# Fitting an antibody Fv to the Tn916 excisionase

The starting design was an antibody Fv modelled against a mostly helical surface of the excisionase from transposon Tn916, from Negativicutes. Every structure and every verdict on binding here came from calculation, not from experiment.

Target: MKEQSQKLPLNQRFTLTLKEASQYFHIGEKKLRKMAAEDPGAGFLIHNGRKVLIIREEFEQFLRQTSCI

Starting design: VH: EVQLVQSGAEVKKPGASVKVSCKASGYNILLSIMHWVRQAPGQGLEWIGGIALLLGIKKYRQKFQGRVTMTADTSTSTVYMELSSLRSEDTAVYYCARDKLPFSSGRFVRIRDVWGQGTLVTVSS VL: DVQVTQSPSSLSASVGDRVTITCRSSQSVIDSNGVNLLSWYLHKPGKAPQLLIYEASNRLSGVPDRFSGSGSGTDFTLTISSLQPEDFATYYCMQNYNYPETFGQGTKVEIK

Computed backbone of the complex, before any changes:
């Protein structure tokens, strides 16, 4: 029997890549790149070398608090 | 320096439309909410609506529903408010204002700290 | 809709006076985090509104400490401890607890 490593489901990861966040939150990847490029100091962004990661729970809270507009 | 710079004064006839622009600088508009507020002569401040820019979620005061459209062009950092079917009672100074959203004590706090200079729209018959 | 009502509609005062303006909302403006979603603005003719107080009692950075806000639920107060010449303006409370956001009718503070 061949064991296969599985990544955590997106809803269980601490960080998401921009592509993963695009899939999880249904936000266009181009828009997320623009968001990340224009405010590198946003608290839910982690810059890891050339890659940008999103802290899933903090970004989820941001979206919840701004969607009740 | 954070700024909101609005388009210039407009004079319109009843039944026309007006589109007021609000150009933002010095911050990331995708991480904010933009509001529109007006003041008619001799009246108080009146909230028209707002747009949460990342998701494009819009809310309008009911009396403007169907006559107002709020849009944004993120490439130019500009938010627009268009009001159609203008009437004389739409004569007012129109302001844009942003909410900055700092994270504090486990939540995002909404602070309406920066306003545009205002745009006078005059509707005359 | 949540209505907010200010009192008084206008007042006359001298430089150095203590000024108190009240705001009453038609329903509680406390959110699920226990935060009062009520703000105070200063507005002068020909100028944009200027935020003074947010969340009932938090002074915006750069606002002089003579401005203070208090109250909870439905009853709120803006206090100017010692009125200055630049404080003659119209003051508005605003709730952003529910949409539509609503402003009070304004309180005009005039020189005596």
């Amino acid at each position: 029997m061949k064991e296969q490593s599985q990544k955590l489901p997106l809803n269980q990861r601490f960080t998401l890549t921009l592509k993963e966040a695009s899939q999880y939150f249904h936000i266009g990847e181009k828009k997320l790149r623009k968001m990340a490029a224009e405010d590198p100091g946003a608290g839910f962004l982690i810059h890891n070398g050339r890659k940008v990661l999103i802290i899933r729970e903090e970004f989820e809270q941001f979206l919840r608090q701004t969607s009740c507009i | 320096e954070v700024q909101l710079v609005q388009s210039g004064a407009e004079v319109k006839k009843p039944g026309a439309s007006v589109k007021v622009s609000c150009k933002a600088s010095g911050y990331n508009i995708l991480l904010s909410i933009m509001h529109w507020v007006r003041q008619a002569p001799g009246q108080g401040l009146e909230w028209i609506g707002g747009i949460a820019l990342l998701l494009g979620i819009k809310k309008y005061r009911q009396k403007f529903q169907g006559r107002v459209t709020m849009t944004a062009d993120t490439s130019t950092s500009t938010v627009y408010m268009e009001l159609s079917s203008l009437r004389s009672e739409d004569t007012a100074v129109y302001y844009c204002a942003r909410d900055k959203l700092p994270f504090s004590s486990g939540r995002f706090v909404r602070i309406r700290d920066v306003w545009g200079q205002g745009t006078l729209v005059t509707v005359s018959s | 809709d949540v209505q907010v009502t200010q009192s008084p509609s206008s007042l006359s005062a001298s430089v150095g006076d203590r000024v108190t303006i009240t705001c009453r909302s038609s329903q509680s403006v406390i959110d699920s985090n226990g935060v009062n979603l009520l703000s105070w603005y200063l507005h002068k003719p020909g100028k944009a509104p200027q935020l003074l107080i947010y969340e009932a009692s938090n002074r915006l950075s750069g606002v002089p400490d003579r401005f203070s806000g208090s109250g909870s639920g439905t009853d709120f107060t803006l206090t100017i401890s010692s009125l200055q010449p630049e404080d003659f303006a119209t003051y508005y409370c605003m709730q952003n607890y529910n949409y539509p956001e609503t402003f009070g009718q304004g309180t005009k503070v005039e020189i005596k």

The prefixes H: and L: mark the binder's heavy and light chains, and unprefixed residues belong to the target. Numbering is sequential along each chain.

The heavy chain made most of the interface. In CDR-H1 and CDR-H2, H:Leu30, H:Leu31, H:Leu54 and H:Leu55 covered a hydrophobic patch including Ile27, Met35, Phe44, Phe59, Phe62 and Leu63. From CDR-H3, H:Leu101 and H:Phe108 met Phe62, while H:Ile33, H:Lys59 and L:Tyr99 gathered around the target's last residue, Ile69.

## Step 1

The mutations were H:Asn28 to Phe, H:Leu53 to Tyr and H:Arg107 to Asn. H:Asn28 had hydrogen-bonded to the Met35 backbone and rested against Glu38 and Asp39; the others made only glancing contact.

Predicted affinity fell. H:Tyr53 gained a backbone hydrogen bond to Lys31, but H:Phe28 only grazed Asp39, and the bond from H:Phe108 to Gln65 disappeared. The losses may have outweighed the gain.

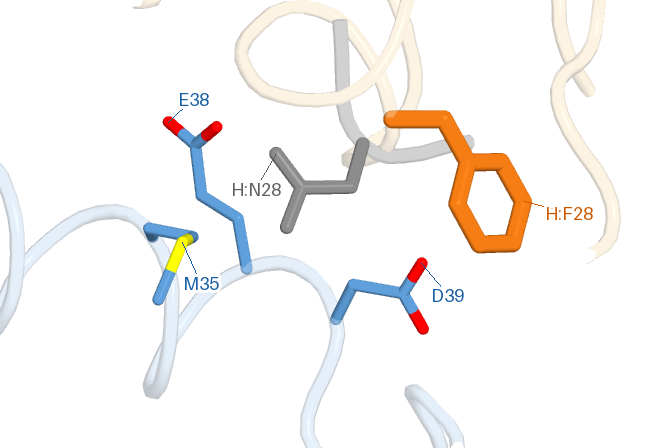
H:Asn28 (gray) to Phe (orange), with target Met35, Glu38 and Asp39 in blue. Dashes in these pictures mark polar contacts in a single prediction; the description keeps to bonds found in a majority of the models.

## Step 2

The starting design next received H:Ile51 to Phe, H:Ile57 to Tyr and H:Phe108 to Gln. H:Ile51 had brushed Ile69, H:Ile57 had met Ser67, and H:Phe108 had lain across Phe44, Gln61, Phe62 and Gln65.

Computed binding went down sharply, and no reliable pose emerged. Replacing a well-packed ring with a polar amide was a plausible cause, though not an isolated one.

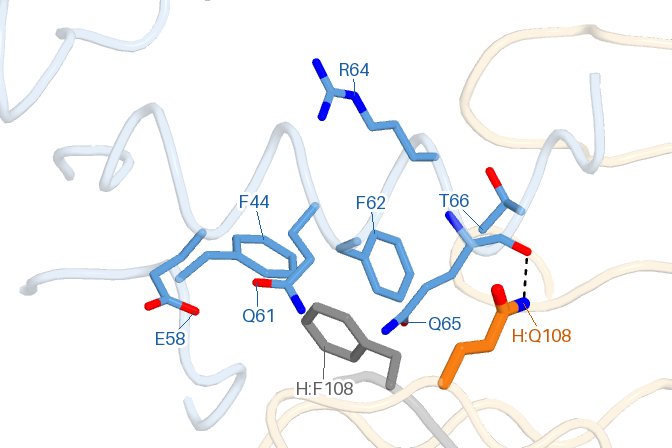
H:Phe108 to Gln, near Phe44, Gln61, Phe62 and Gln65.

## Step 3

This step combined H:Asn28 to Asp, beside Glu38 and Asp39, with H:Gly50 to Arg and H:Arg107 to Leu, at the fringes of Ile69 and Gln65 respectively.

The calculation disfavored the set and could not place the binder confidently. Aspartate may have repelled its acidic neighbors, or arginine may have crowded Ile69.

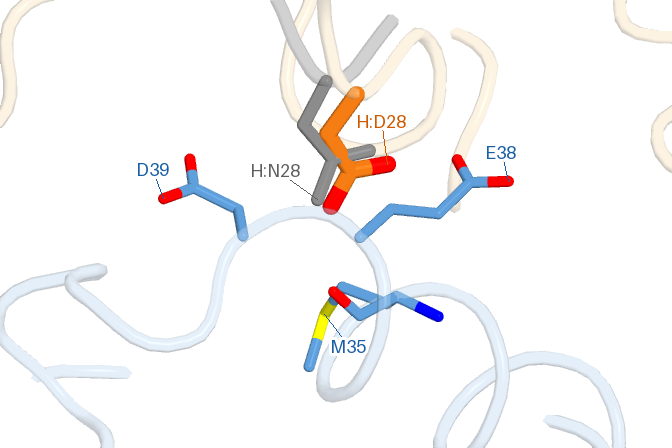
H:Asn28 to Asp, beside Met35, Glu38 and Asp39.

## Step 4

Still on the starting design, H:Asn28 to Phe, at the Met35 hydrogen bond, was paired with L:Tyr99 to Ile, where the ring had touched Ile69.

Predicted affinity rose, making this the best design so far. H:Phe28 leaned on Glu38, L:Ile99 kept contact with Ile69, and H:Arg110 gained a hydrogen bond to the Ile69 backbone. A smaller side chain at L:99 may have let the target's tail settle, although neither mutation was tested alone.

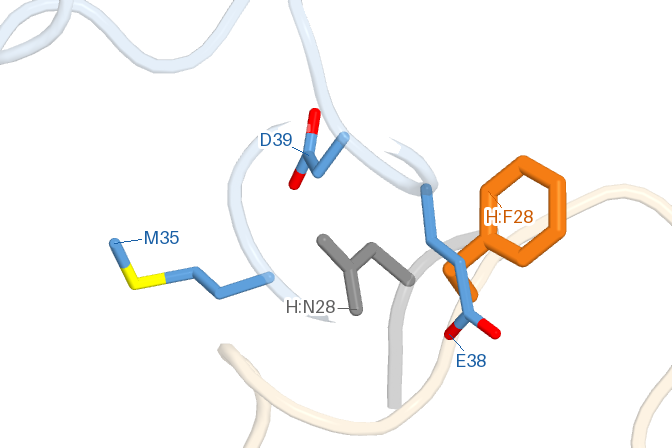
H:Asn28 to Phe, with Met35, Glu38 and Asp39.

## Step 5

The updated design received H:Ala52 to Tyr, H:Lys59 to Ile and H:Phe108 to Leu. The alanine had sat against Thr66 and Ile69, the lysine against Ile69, and the phenylalanine across the Phe62 patch.

The calculation strongly disfavored the variant, leaving its pose uncertain. Both crowding at H:52 and reduced coverage at H:108 could have contributed.

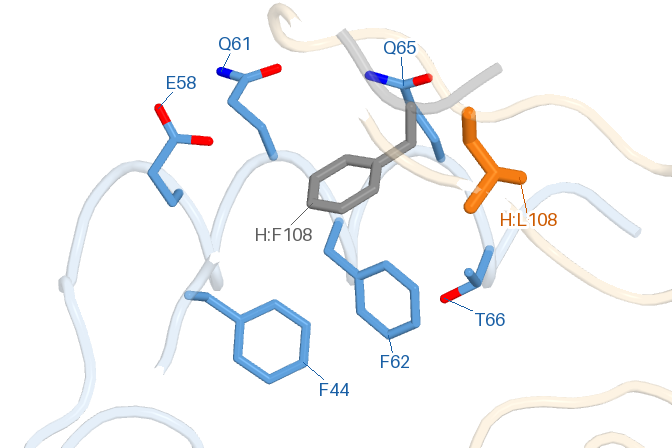
H:Phe108 to Leu, near Phe44, Gln61, Phe62 and Gln65.

## Step 6

Two mutations fell in CDR-H3: H:Phe103 to Gln and H:Arg107 to Thr. The ring had contacted Glu58, while the arginine had skimmed Gln61 and Gln65.

Computed binding went down, even though H:Gln103 hydrogen-bonded to Asp39 and paired its backbone with those of Gly43 and Phe44. Elsewhere, contacts with Gln61, Phe62 and Thr66 were lost, so the rearrangement perhaps cost more than it returned.

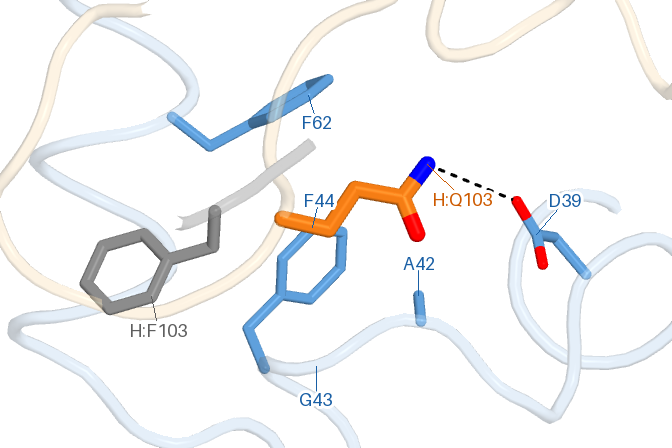
H:Phe103 to Gln, with the old binder laid onto the new pose beside Asp39, Ala42, Gly43, Phe44 and Phe62.

## Step 7

H:Ala52 to Met and H:Gly106 to Leu enlarged two small residues. The alanine had touched Thr66 and Ile69, and the glycine backbone had hydrogen-bonded to Gln61.

Predicted affinity fell steeply, with no dependable model of the complex. There may have been too little room for methionine, or the loop may have needed glycine's flexibility.

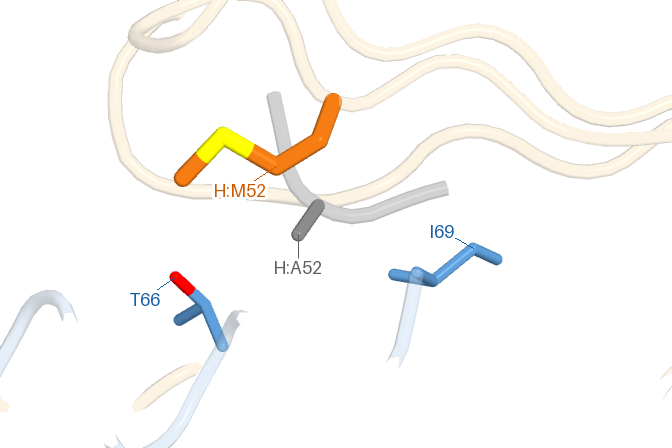
H:Ala52 to Met, beside Thr66 and Ile69.

## Step 8

H:Gly50 to Leu and L:Glu101 to Leu altered residues just within reach of Ile69, while H:Phe108 to Trp enlarged the ring over Phe62.

The combination was heavily disfavored by the calculation. Without a trustworthy pose, overpacking could only be suspected.

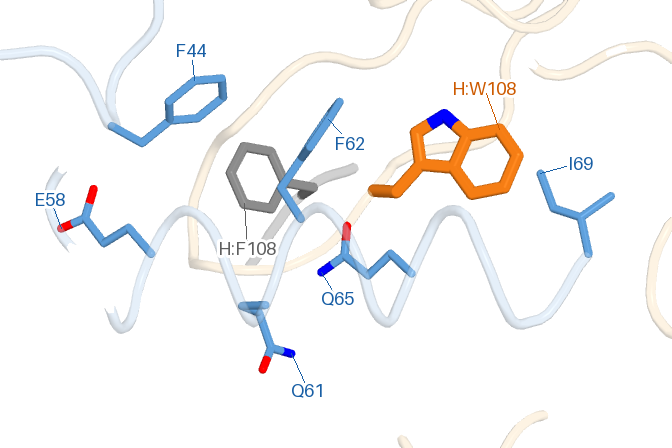
H:Phe108 to Trp, with Phe44, Glu58, Gln61, Phe62, Gln65 and Ile69.

## Step 9

H:Phe28 to Ser and L:Ile99 to Ser revisited the positions from step 4, which had rested against Glu38 and Ile69 respectively.

Predicted affinity rose greatly, and both serines were carried forward. H:Ser28 hydrogen-bonded to Glu38 and L:Ser99 to the Ile69 backbone. H:Trp47 now reached Ile69, and H:Leu30 reached Lys31 and Lys34. Small hydroxyl side chains probably satisfied polar groups while letting neighbors close in, though their separate shares were unknown.

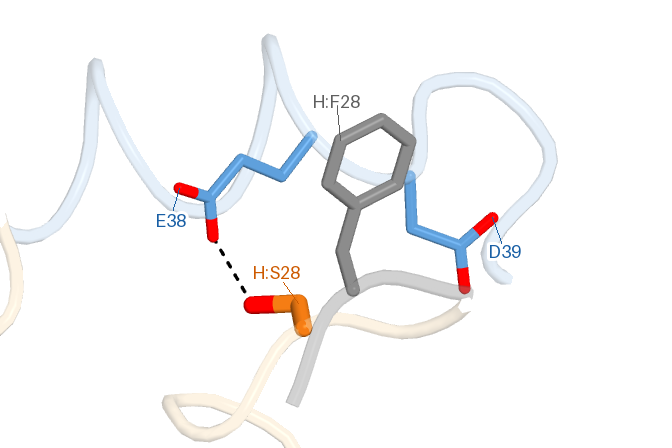
H:Phe28 to Ser, beside Glu38 and Asp39.

## Step 10

H:Ser28 to Asn changed a hydrogen-bond partner of Glu38. H:Leu54 to Phe enlarged a residue nestled among Ile27, Lys31, Met35, Phe59 and Leu63.

Computed binding went down. H:Phe54 touched the same residues as leucine had, while H:Asn28 bonded to the Glu38 backbone. The contacts that H:Leu30 and H:Trp47 had gained in step 9 vanished, suggesting a looser fit.

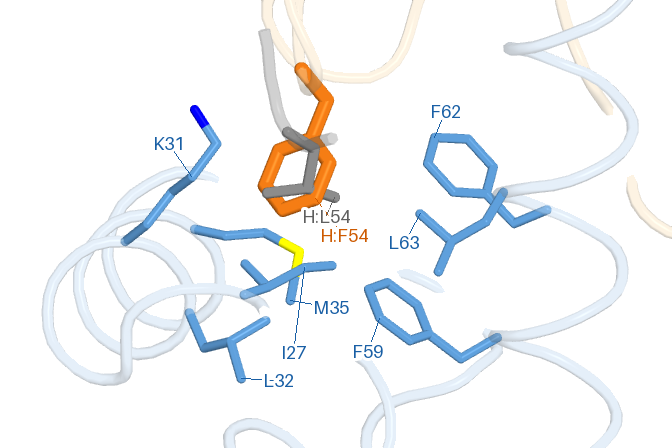
H:Leu54 to Phe, among Ile27, Lys31, Met35, Phe59 and Leu63.

## Step 11

H:Ser28 to Asn, beside Glu38, was tried with H:Lys100 to Tyr and H:Leu101 to Phe. The lysine had lacked any lasting target contact; the leucine had touched Phe62, Gln65 and Thr66.

The calculation disfavored this set. Neither ring found new partners, and H:Asn28 bonded to the Met35 backbone. As in step 10, losing serine's bond to Glu38 may have mattered.

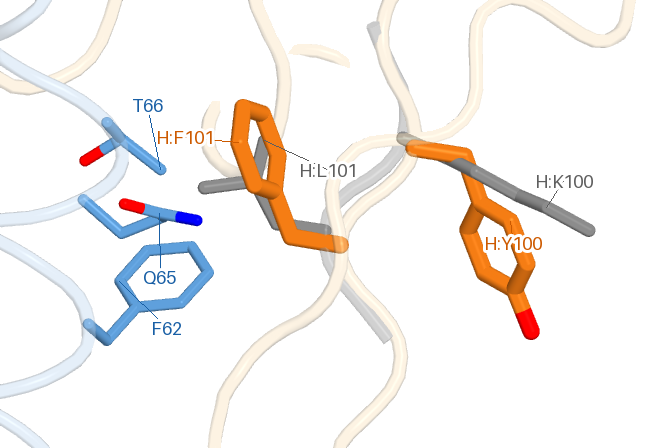
H:Leu101 to Phe and H:Lys100 to Tyr, with Phe62, Gln65 and Thr66.

## Step 12

The mutations were H:Gly50 to Val, at the edge of Ile69, and H:Ala52 to Ser, against Thr66.

Predicted affinity fell markedly. H:Val50 contacted Ile69 while H:Trp47 lost it, and H:Ser52 scarcely reached Thr66. Valine may have displaced the tail, and serine may have suited a close packing site less well than alanine.

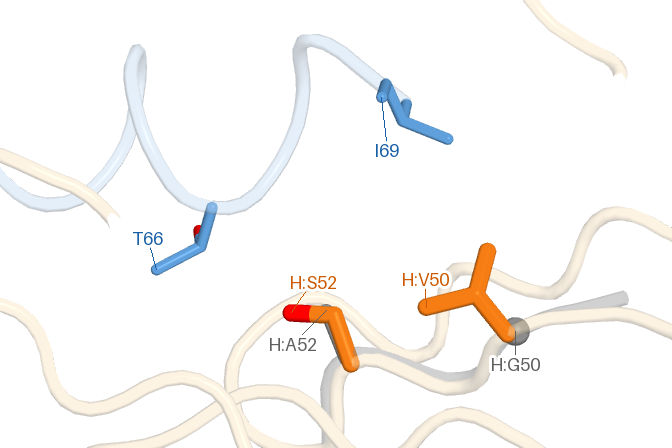
H:Ala52 to Ser and H:Gly50 to Val, beside Thr66 and Ile69.

## Step 13

H:Leu31 to Val shortened a side chain touching Met35, Asp39 and Phe62, and H:Gly50 to Tyr added a ring near Ile69.

Computed binding went down. Valine kept the same partners, and tyrosine both touched Ile69 and hydrogen-bonded to its backbone. However, H:Ile33 and H:Trp47 lost Ile69, so the ring apparently replaced existing packing.

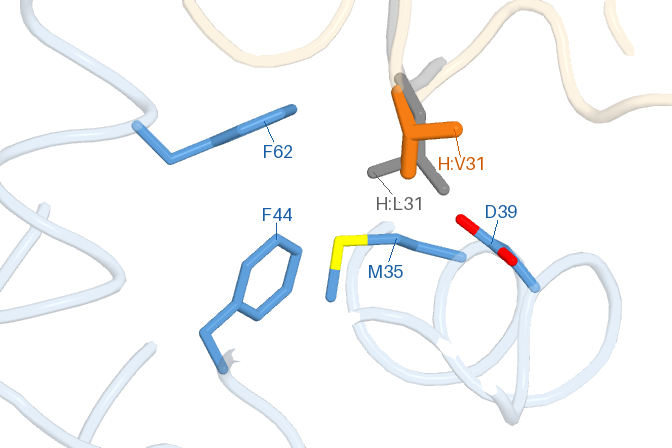
H:Leu31 to Val, among Met35, Asp39, Phe44 and Phe62.

## Step 14

Three side chains became polar: H:Leu30 to Gln, H:Leu53 to Gln and H:Phe108 to Thr. H:Leu30 had covered Lys31, Lys34 and Met35, the H:Leu53 backbone had bonded to Lys31, and H:Phe108 had covered Gln61, Phe62 and Gln65.

The calculation strongly disfavored the result. All three new residues made hydrogen bonds, but packing from H:30 disappeared and threonine offered less surface than the ring. The bonds probably could not repay the lost hydrophobic burial.

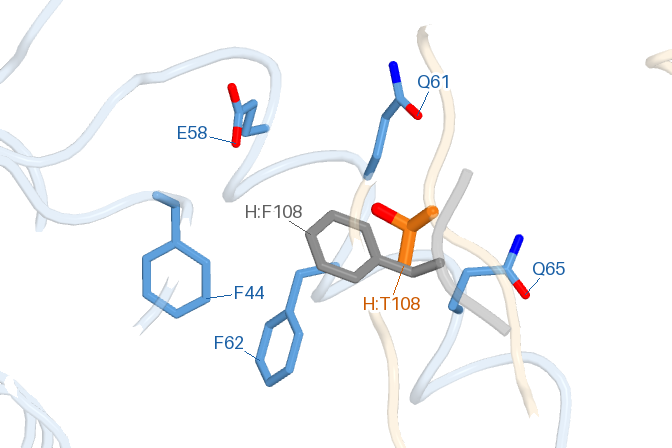
H:Phe108 to Thr, near Phe44, Glu58, Gln61, Phe62 and Gln65.

## Step 15

The step 9 design received H:Gly56 to Asp, H:Ile57 to Leu and H:Leu101 to Val. The glycine had grazed Lys31, the isoleucine had met Ser67, and the leucine had touched Phe62, Gln65 and Thr66.

Predicted affinity rose, and this became the best design so far. H:Asp56 formed a salt bridge with Lys31, H:Leu57 reached both Ser67 and Ile69, and H:Val101 kept only Phe62. Charge pairing and added tail contact were plausible contributors, but the three mutations were not separated.

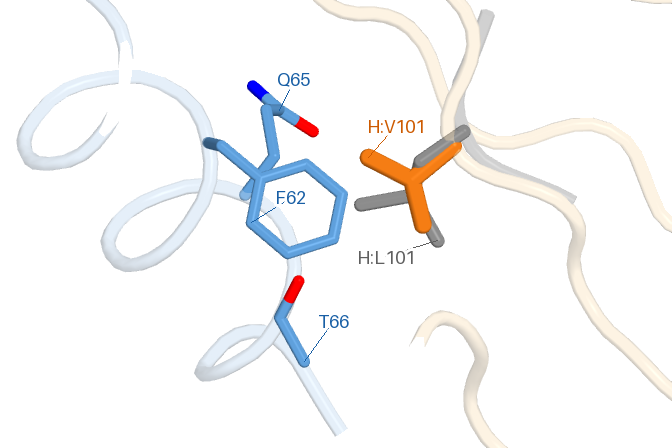
H:Leu101 to Val, with Phe62, Gln65 and Thr66.

## Step 16

H:Leu30 to Tyr changed the residue over Lys31, Lys34 and Met35. H:Phe108 to Leu changed the one spanning Phe44, Glu58, Gln61, Phe62 and Gln65.

Computed binding went down substantially. Tyrosine kept the same partners, but H:Leu108 touched only Gln65 and Cys68. Its withdrawal from the target's aromatic rings was the likelier cause.

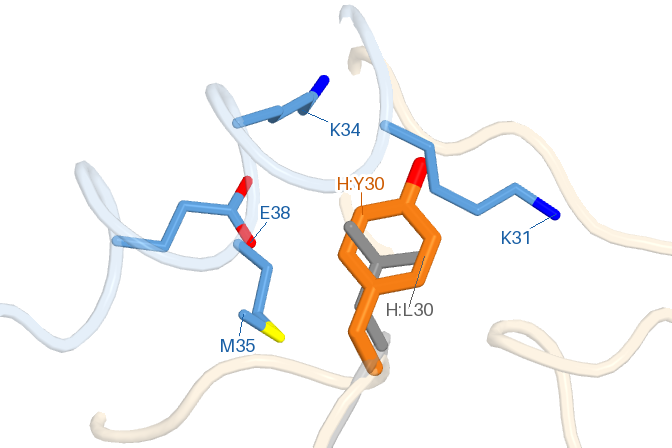
H:Leu30 to Tyr, beside Lys31, Lys34, Met35 and Glu38.

## Step 17

The mutations were H:Ala52 to Thr, H:Leu53 to Gln and H:Arg110 to Tyr. The alanine had brushed Thr66 and Ile69, the leucine backbone had bonded to Lys31, and the arginine had bonded to Gln65 and the Cys68 backbone.

Predicted affinity fell sharply. H:Gln53 kept its backbone bond, but H:Tyr110 lost Cys68 and bonded to the Gln65 backbone. H:Thr52 met Ile69 while H:Trp47 and H:Leu57 lost it, suggesting a disturbed hold on the tail.

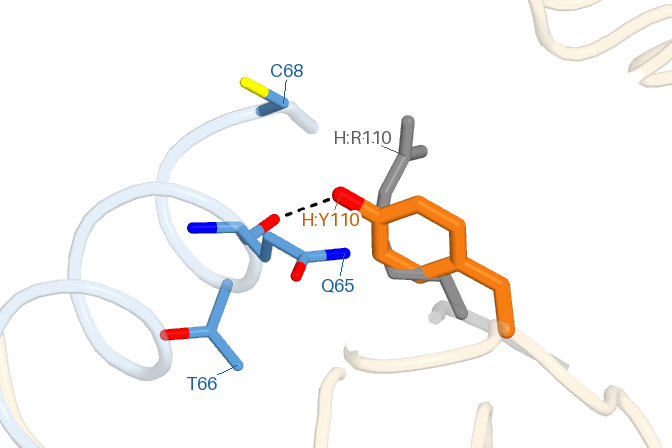
H:Arg110 to Tyr, near Gln65, Thr66 and Cys68.

## What the target wants from a binder

The step 15 design was the best overall, with a confidently modelled interface and far higher predicted affinity than the start. It carried H:Ser28, H:Asp56, H:Leu57, H:Val101 and L:Ser99.

Final design: VH: EVQLVQSGAEVKKPGASVKVSCKASGYSILLSIMHWVRQAPGQGLEWIGGIALLLDLKKYRQKFQGRVTMTADTSTSTVYMELSSLRSEDTAVYYCARDKVPFSSGRFVRIRDVWGQGTLVTVSS VL: DVQVTQSPSSLSASVGDRVTITCRSSQSVIDSNGVNLLSWYLHKPGKAPQLLIYEASNRLSGVPDRFSGSGSGTDFTLTISSLQPEDFATYYCMQNYNSPETFGQGTKVEIK

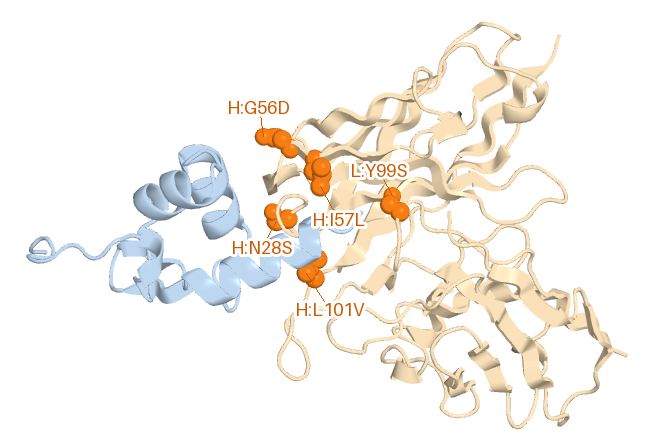
The final complex, with the target pale blue, the binder pale orange and side chains that differ from the start as orange spheres.

The predictions favor a hydrophobic center: leucines at H:30, H:31, H:54 and H:55 over the surface around Met35 and Leu63, and phenylalanine at H:108 against Phe44 and Phe62, with an aliphatic H:101 alongside. At the rim they favor matched polar groups: serine at H:28 for Glu38, aspartate at H:56 for Lys31, arginine at H:110 for Gln65 and Cys68, and serine at L:99 for the Ile69 backbone.

They also favor keeping H:Gly50 and H:Ala52 small, which seems to leave Ile69 room to lie against H:Ile33, H:Trp47 and H:Leu57. Every variant that replaced H:Gly50, H:Ala52 or H:Phe108 was disfavored, though always alongside other mutations. On this computed evidence, the things to avoid are crowding the target's tail, trading central packing for hydrogen bonds, and adding rings that find no new partner.